The target is an acyl carrier protein from Paenibacillus.

Target sequence: MTRSEIEAKLKQIIIDTLKDEIALEHLNLEDKFEELGINSVIFIKTVVMIELDFNIEFDDSDLNVANFTDLKSLTDHVERKVNSAL

Starting antibody Fv, with heavy (HC) and light (LC) chains each numbered sequentially: VH: EVQLVESGGGVVQPGGSLRLSCAVSGFTVSSHNMHWVRQAPGKGLDWVSLITRLLDLGYYADSVKGRFTISRDSSKNSLYLQMNSLRTEDTALYYCAKEGRFGSGSGLMALAIWGQGTMVTVSS VL: DIQMTQSPSSLSASVGDRVTITCRASQSIYSNLNWYQQKPGKAPKLLIYVASRLQSGVPSRFSGSGSGTDFTLTISSLQPEDFATYYCQQSYDYLLTFGPGTKVDIK

Predicted complex (target, then binder):
């Protein structure tokens, strides 16, 4: 998968998973998760879907939303995990 | 040593219920996505269900949705499949399986460890 | 739902032959394909993950290739212990699906 494909899939996962929890219609790369109302409890719901849809596993230390400022940093992490399998 | 041992199979009439167990040793059952896969006699492999390591969310094949429930009990290090409203087409050998962990964080939906299976026969 | 097909459904081959089994997905699954071997009366055994990665303990005569929709399992020199049924399985969608299997008989 290209970085662009990973980013698009991540945006859709976050929006679909969280739309009923917060008013989230779109997501930009630099939008800060805390400012969007994404705390660690809500973030874990997103991580479950990321793990399923990308076929990857987050380390336990990465389950805290504080490790990811924004979509860009989350995309960087997912890209590393996806590419490491190859 | 990693081991998965299924039990709880048997003969049951259509409409009946069974609960399958998978005793896990060598790893913590709640640390991995866990699966049930079945195989009717003389047929291929048929995925049934998974339970996620995070939040214990269950996902099911359409053929069993609403009738089967996957769960686990960390205190007993065991995985379960509650099967209700059983049908003759549910007759199969039922395996529990563990996703592999390959160090890279990818390929986790590869079923690296399987049990021996427990036989479920649904007949009148 | 991602449908998986396999070809051939069965084959007979001699010890030492090169054997090729193909698997096709109904849509692109990138490299999210796994191969399993199942001997009669035994549980399936993972051979290949992520299309081409050899599982620990699997002999090097097994190899996997492909991406997208078309995948191949190759046994470079068939051995008597390779008599089995081989299944592909997609992992792109977490609602997993298996191919119908390819039975390999030793001549």
């Amino acid at each position: 998968m290209t970085r662009s494909e990973i980013e698009a899939k991540l945006k859709q996962i976050i929006i679909d998973t969280l739309k009923d929890e917060i008013a989230l219609e779109h997501l930009n790369l630099e939008d800060k998760f805390e400012e969007l109302g994404i705390n660690s409890v809500i973030f874990i719901k997103t991580v479950v879907m990321i793990e399923l849809d990308f076929n990857i596993e987050f380390d336990d230390s990465d389950l805290n939303v504080a490790n990811f400022t924004d979509l860009k940093s989350l995309t960087d992490h997912v890209e590393r995990k996806v590419n490491s399998a190859l | 040593e990693v081991q998965l041992v299924e039990s709880g199979g048997g003969v049951v009439q259509p409409g009946g219920s069974l609960r399958l167990s998978c005793a896990v040793s060598g790893f913590t059952v709640s640390s991995h996505n866990m699966h049930w896969v079945r195989q009717a006699p003389g047929k291929g492999l048929d995925w049934v269900s998974l339970i996620t390591r995070l939040l214990d969310l269950g996902y099911y094949a359409d053929s069993v949705k609403g009738r089967f429930t996957i769960s686990r009990d960390s205190s007993k290090n065991s995985l379960y499949l509650q099967m209700n409203s059983l049908r003759t087409e549910d007759t199969a050998l039922y395996y529990c399986a563990k996703e592999g962990r390959f160090g890279s964080g990818s390929g986790l939906m590869a079923l690296a460890i399987w049990g021996q299976g427990t036989m479920v026969t649904v007949s009148s | 739902d991602i449908q998986m097909t396999q070809s051939p459904s069965s084959l007979s081959a001699s010890v030492g032959d090169r054997v090729t089994i193909t698997c096709r997905a109904s849509q692109s699954i990138y490299s999210n394909l796994n191969w399993y071997q199942q001997k009669p009366g035994k549980a399936p055994k993972l051979l290949i993950y992520v299309a081409s990665r050899l599982q620990s303990g699997v002999p090097s005569r097994f190899s996997g290739s492909g991406s997208g929709t078309d995948f191949t399992l190759t046994i470079s020199s068939l051995q008597p212990e390779d008599f089995a049924t081989y299944y592909c399985q997609q992992s792109y969608d977490y609602l997993l699906t298996f191919g119908p299997g390819t039975k390999v008989d030793i001549k």

Every structure and effect described here comes from computational prediction, and none has been measured.

## Candidate 1

HC N33E+R53A+M109E gives a large predicted loss against the starting design, which serves as the current lead. In the lead, HC R53 of CDR-H2 forms salt bridges with target E51 and E57 and a hydrogen bond to the F58 backbone, while HC M109 of CDR-H3 rests against target L52 and N55. The candidate has no reliable pose, but removing a positive charge and adding negative ones plausibly clashes with this acidic surface.

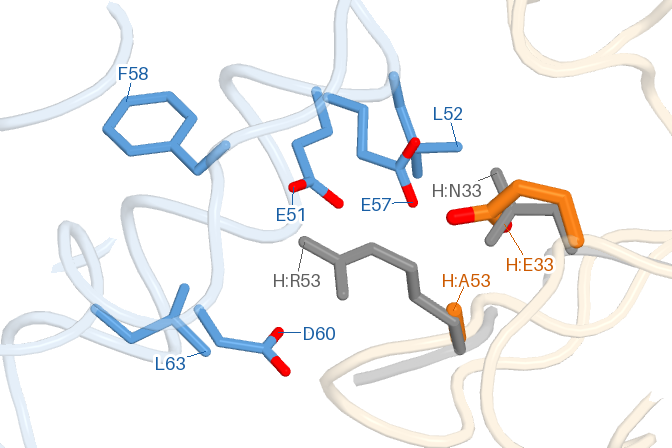
HC R53A and N33E, overlaid on the lead's pose near target E51, L52 and E57, with old side chains gray, new ones orange and target residues blue. Throughout, dashed lines are the polar contacts of just the one model drawn; the description keeps to bonds found in a majority of the models.

## Candidate 2

HC L108D+LC Y92M is expected to hurt. Aspartate at HC 108 keeps the backbone hydrogen bond to target N55 but gives up leucine's packing against I56 and E57, and its charge may be unwelcome beside E57. LC 92, in CDR-L3, only grazes target K9 and D53 with either side chain, making the HC replacement the likelier cause.

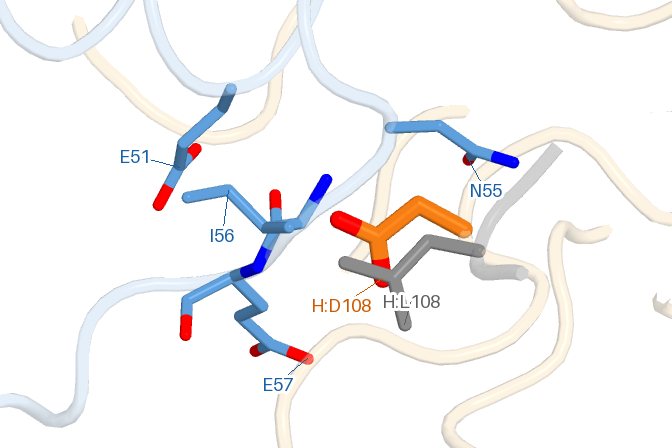
HC L108D beside target N55, I56 and E57.

## Candidate 3

With HC L54Y+S104W+S106L, the predicted loss is large. In the lead, HC L54 nestles against target V48 and L63, HC S106 touches A85, and HC S104 sits at the margin. Each replacement adds bulk, so crowding is possible, though no dependable pose emerges to show where.

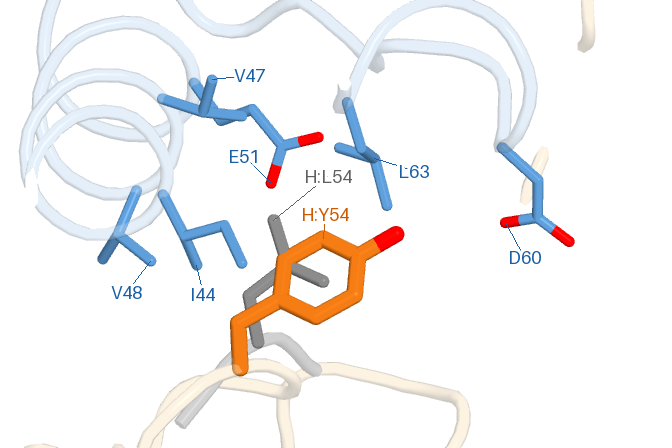
HC L54Y with target V47, V48 and L63.

## Candidate 4

HC L55I+L57Y leaves predicted binding about the same. Like leucine, isoleucine at HC 55 covers target I44, K45 and V48 on a helix. The new tyrosine reaches target M49, as does HC Y59, and HC L50 meets L52. These additions may be offset elsewhere, since HC R53 loses target E57 and HC S106 loses A85. The lead stands.

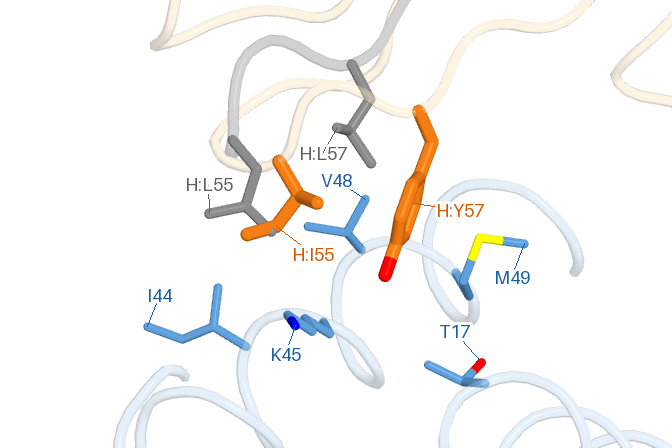
HC L55I and L57Y near target I44, K45, V48 and M49.

## Candidate 5

A predicted loss follows from HC L55F+G107M. The phenylalanine lies against target V41 and K45, abandoning I44 and V48, which suggests that a flat ring fits this patch less well than a branched chain. Methionine at HC 107 preserves the backbone hydrogen bond with target N55 and adds packing on E51, I56 and E57, yet the extra contact does not yield a better design.

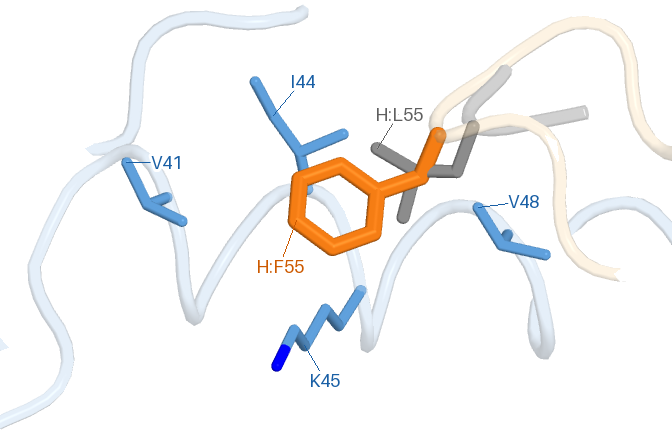
HC L55F with target V41, I44, K45 and V48.

## Candidate 6

HC R101L+S104T+LC V50D is predicted to make little difference, and is not kept. Leucine at HC 101 forfeits the salt bridge and packing with target E57, the threonine makes no lasting contact, and LC 50 stays peripheral. The CDR-H3 salt bridge thus appears dispensable in this combination.

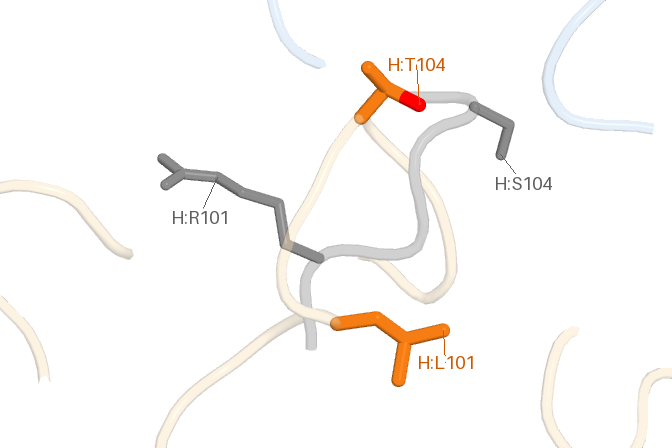
HC S104T and R101L, with the old binder overlaid on the new pose and no target residue near enough to draw.

## Candidate 7

HC L55Y+S104E+S106Y is expected to weaken binding. Tyrosine at HC 55 retains target I44 and K45 but, like phenylalanine, misses V48, although HC L57 now reaches that residue. In CDR-H3, neither new side chain engages the target steadily, and the packing of HC 106 on target A85 disappears. Either loop could account for the loss.

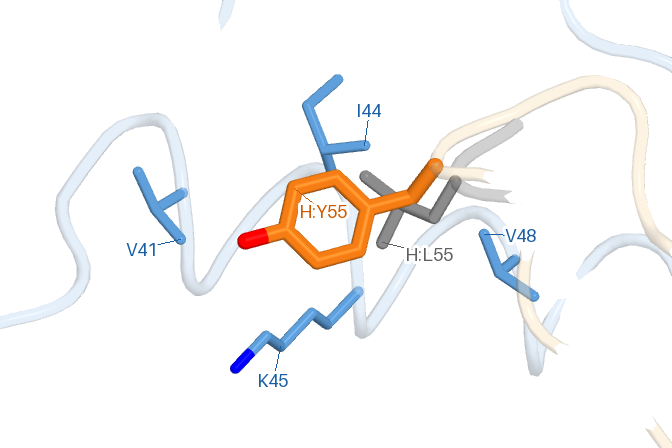
HC L55Y alongside target I44, K45 and V48.

## Candidate 8

For HC R53D+G107F+L108Y, the prediction is a large loss, with no trustworthy pose. Aspartate reverses the charge that paired with target E51 and E57, probably turning attraction into repulsion. The aromatic rings may also disturb the stretch of CDR-H3 whose backbone hydrogen-bonds to target N55.

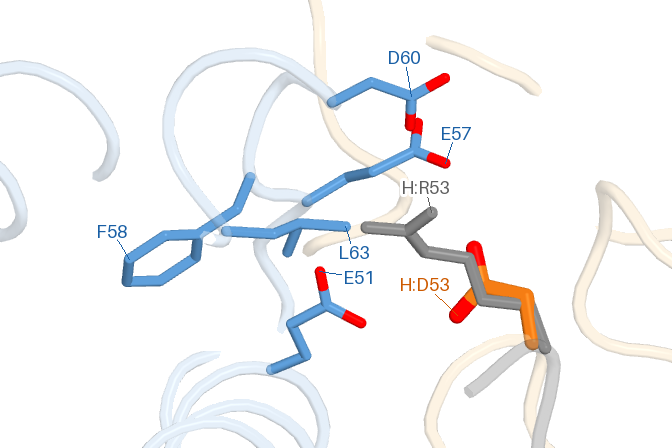
HC R53D, placed on the lead's pose near target E51, E57 and D60.

## Candidate 9

HC R53H+L54S+S104G brings a large predicted loss, and its placement on the target is uncertain. Histidine is shorter than arginine and mostly neutral, a poor substitute in salt bridges to target E51 and E57. Serine offers little of the nonpolar surface that HC L54 presents to target V48 and L63. The peripheral glycine cannot be judged separately.

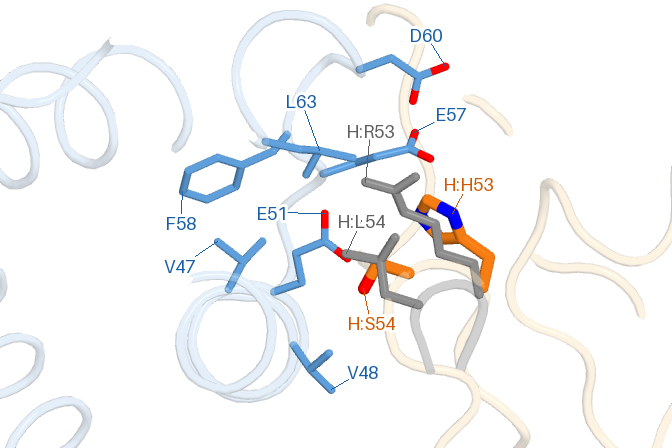
HC R53H and L54S, superposed on the lead's pose by target V48, E51, E57 and L63.

## Candidate 10

HC N33Y+G105L+S106D is expected to hurt badly. In the lead, HC G105 shares a backbone hydrogen bond with target E57, and glycine's flexibility may permit that close approach. The candidate also puts a negative charge by target A85 and a ring in CDR-H1 near target L52. Without a credible pose, these possible causes remain unresolved.

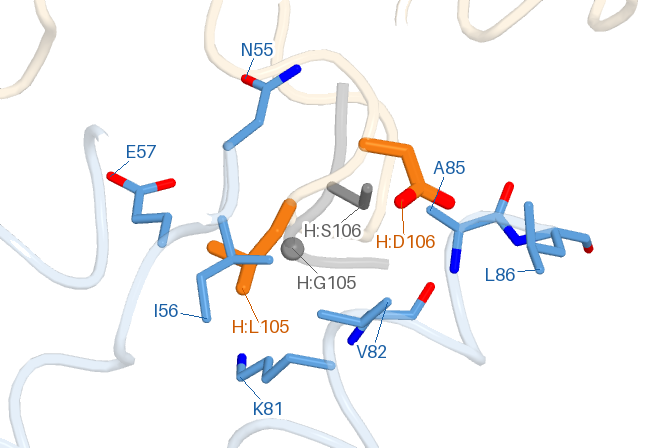
HC G105L and S106D, overlaid on the lead's pose near target E57, K81 and A85.

## Candidate 11

HC R53L+L54F produces a large predicted loss. Leucine cannot reproduce arginine's salt bridges, and phenylalanine, though hydrophobic, has a different shape from the leucine lying against target V48 and L63. No pose is well supported, and with only these neighbors changed, this short segment of CDR-H2 looks central to recognition.

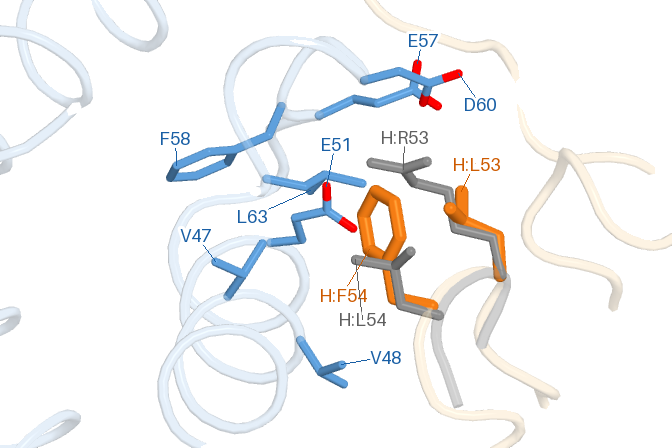
HC L54F and R53L, set on the lead's pose among target V48, E51, E57 and L63.

## Candidate 12

HC S104G+L108R+LC R53N gives a predicted gain and becomes the current lead. The contacts do not explain why. HC R108 keeps the backbone hydrogen bond to target N55 without leucine's packing, and HC G104 remains marginal. In CDR-L2, LC 53 loses its hydrogen bonds to the backbone of target A85 and L86. HC R53 now pairs with target E51 and D60 rather than E51 and E57. A positive charge at HC 108 might suit the acidic surroundings, but its effect is not isolated.

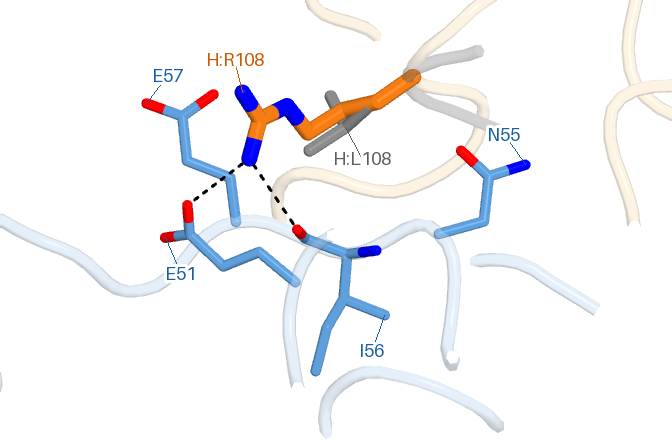
HC L108R near target E51, N55, I56 and E57.

## Candidate 13

Against this lead, HC R53S+G107A+LC S91T shows a large predicted loss. Serine at HC 53 has no stable contact, so the salt bridges to target E51 and D60 and the hydrogen bond to F58 vanish. HC L55 also slips off target V48, and HC R101 stops packing on E57, despite new packing by HC L50, L57 and Y59. The other replacements keep their relationships with target N55, pointing to the missing arginine as the probable cause.

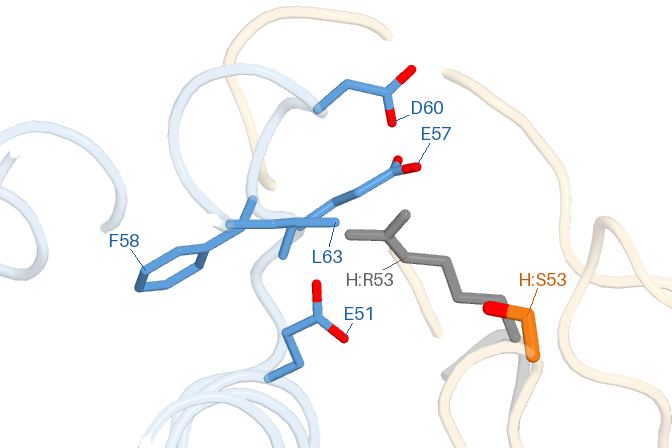
HC R53S with target E51, E57, F58 and D60.

## Candidate 14

HC R53Q+L57F is expected to hurt. Glutamine is polar but uncharged, and it merely brushes target E57 in place of arginine's network. HC R101 again loses its packing on that residue. The phenylalanine gains a hold on target V48, apparently too little to compensate.

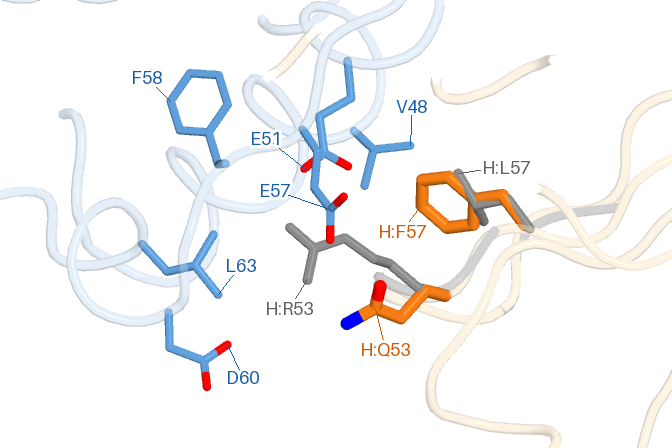
HC R53Q and L57F near target V48, E51, E57 and D60.

## Candidate 15

A predicted gain comes with LC S91N+Y92D, and both CDR-L3 replacements pass into the current lead. LC N91 packs against target N55 and hydrogen-bonds to it through its own backbone, while LC D92 hardly meets the target. HC R53 regains its salt bridge to target E57 and HC L50 packs on L52, although HC R108 and LC N32 lose hydrogen bonds to N55. The benefit may lie in this wider rearrangement.

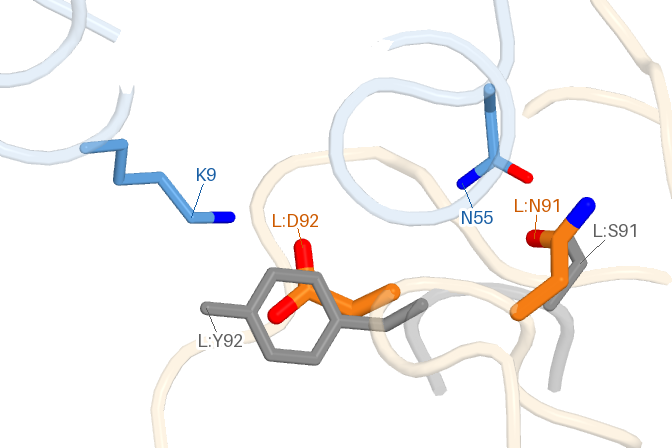
LC S91N and Y92D with target K9 and N55.

## Candidate 16

HC T52I+L54I+R101K results in a large predicted loss and no reliable pose. In the lead, HC T52 fits against target V48 and L52, and HC L54 against V48 and L63. Isoleucine enlarges the former and moves the latter's branch closer to the backbone, perhaps spoiling a close fit. Lysine preserves the charge facing target E57 and seems the mildest change.

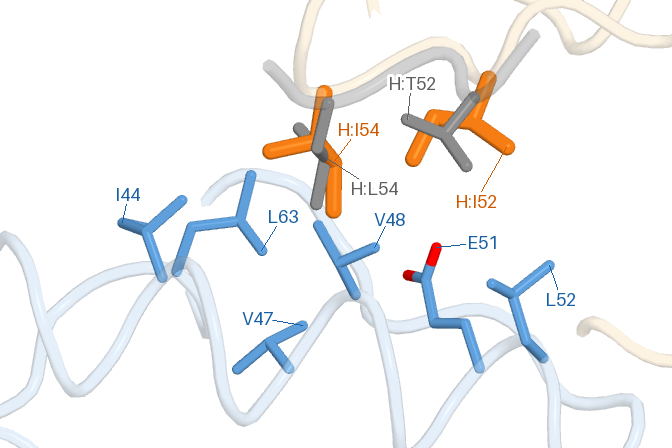
HC L54I and T52I beside target V48, L52 and L63.

## Candidate 17

HC R108Q+M109R+LC D92Y is expected to hurt. In this lead HC R108 packs along target N55, I56 and E57, contacts that glutamine fails to hold. HC R109 still packs on target L52 and adds hydrogen bonds to its backbone and to N55, while the restored LC Y92 stays peripheral. LC Y30 and N32 gain hydrogen bonds too, but HC L50 leaves target L52 and LC Y94 leaves M49. The polar additions seem not to repay the lost packing.

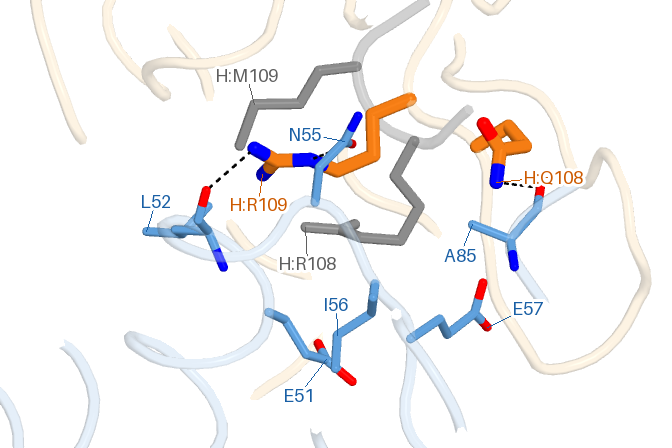
HC M109R and R108Q around target L52, N55, I56 and E57.

## Candidate 18

HC R101K+R108I+LC N91S yields a predicted gain and takes over as the current lead. Lysine maintains the salt bridge to target E57. Isoleucine packs on target I56 and E57 and restores the backbone hydrogen bond from HC 108 to N55, which the returning LC S91 also hydrogen-bonds. The backbones of HC G104, G105 and G107 gain hydrogen bonds with target S84, E57 and N55, respectively. A better-seated CDR-H3 is a reasonable explanation, though no single replacement can claim it.

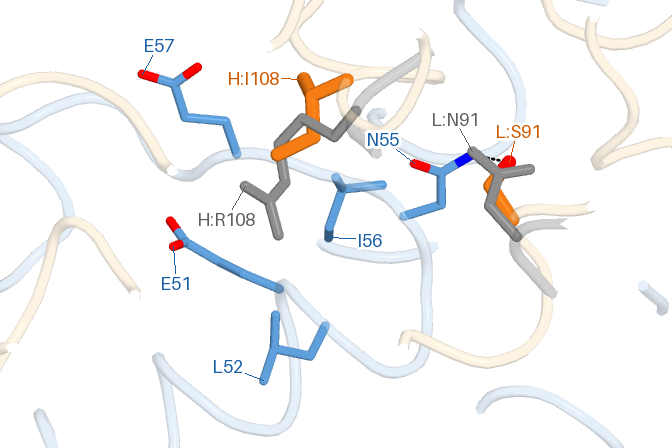
HC R108I and LC N91S near target N55, I56 and E57.

## What the predictions favor

Candidate 18 is the best design overall. It carries HC R101K+S104G+L108I and LC R53N+Y92D, and shows a large predicted gain over the start, with moderate confidence in its modelled interface.

Final sequence: VH: EVQLVESGGGVVQPGGSLRLSCAVSGFTVSSHNMHWVRQAPGKGLDWVSLITRLLDLGYYADSVKGRFTISRDSSKNSLYLQMNSLRTEDTALYYCAKEGKFGGGSGIMALAIWGQGTMVTVSS VL: DIQMTQSPSSLSASVGDRVTITCRASQSIYSNLNWYQQKPGKAPKLLIYVASNLQSGVPSRFSGSGSGTDFTLTISSLQPEDFATYYCQQSDDYLLTFGPGTKVDIK

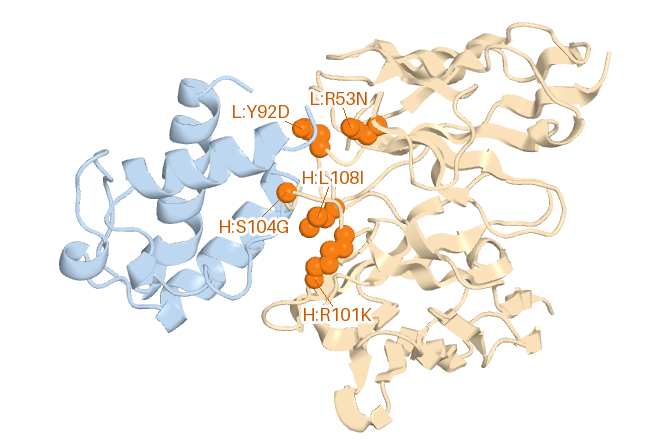
The final complex, with the target pale blue, the binder pale orange and side chains that differ from the start as orange spheres.

Against the acidic target residues E51, E57 and D60, the predictions favor arginine at HC 53. Every candidate replacing it fares worse, although each has other changes too. Lysine or arginine at HC 101 supplies a further, seemingly less essential, salt bridge.

The helical patch spanning target I44 to L52, together with L63, appears to want closely fitted side chains: threonine at HC 52, leucine at HC 54, and leucine or isoleucine at HC 55, with HC Y59, HC M109 and LC Y94 covering target L52.

Along target N55 to E57, the favored arrangement is a glycine-rich CDR-H3 making backbone hydrogen bonds, with a long or branched side chain at HC 108, isoleucine in the best design. Small polar residues at LC 32 and 91 complete the hydrogen bonding to target N55.

The predictions discourage rings at HC 54 and 55, added bulk at HC 105 to 107, acidic residues at HC 53 and 108, and charge at HC 109, with the caution that each was tested only in combination.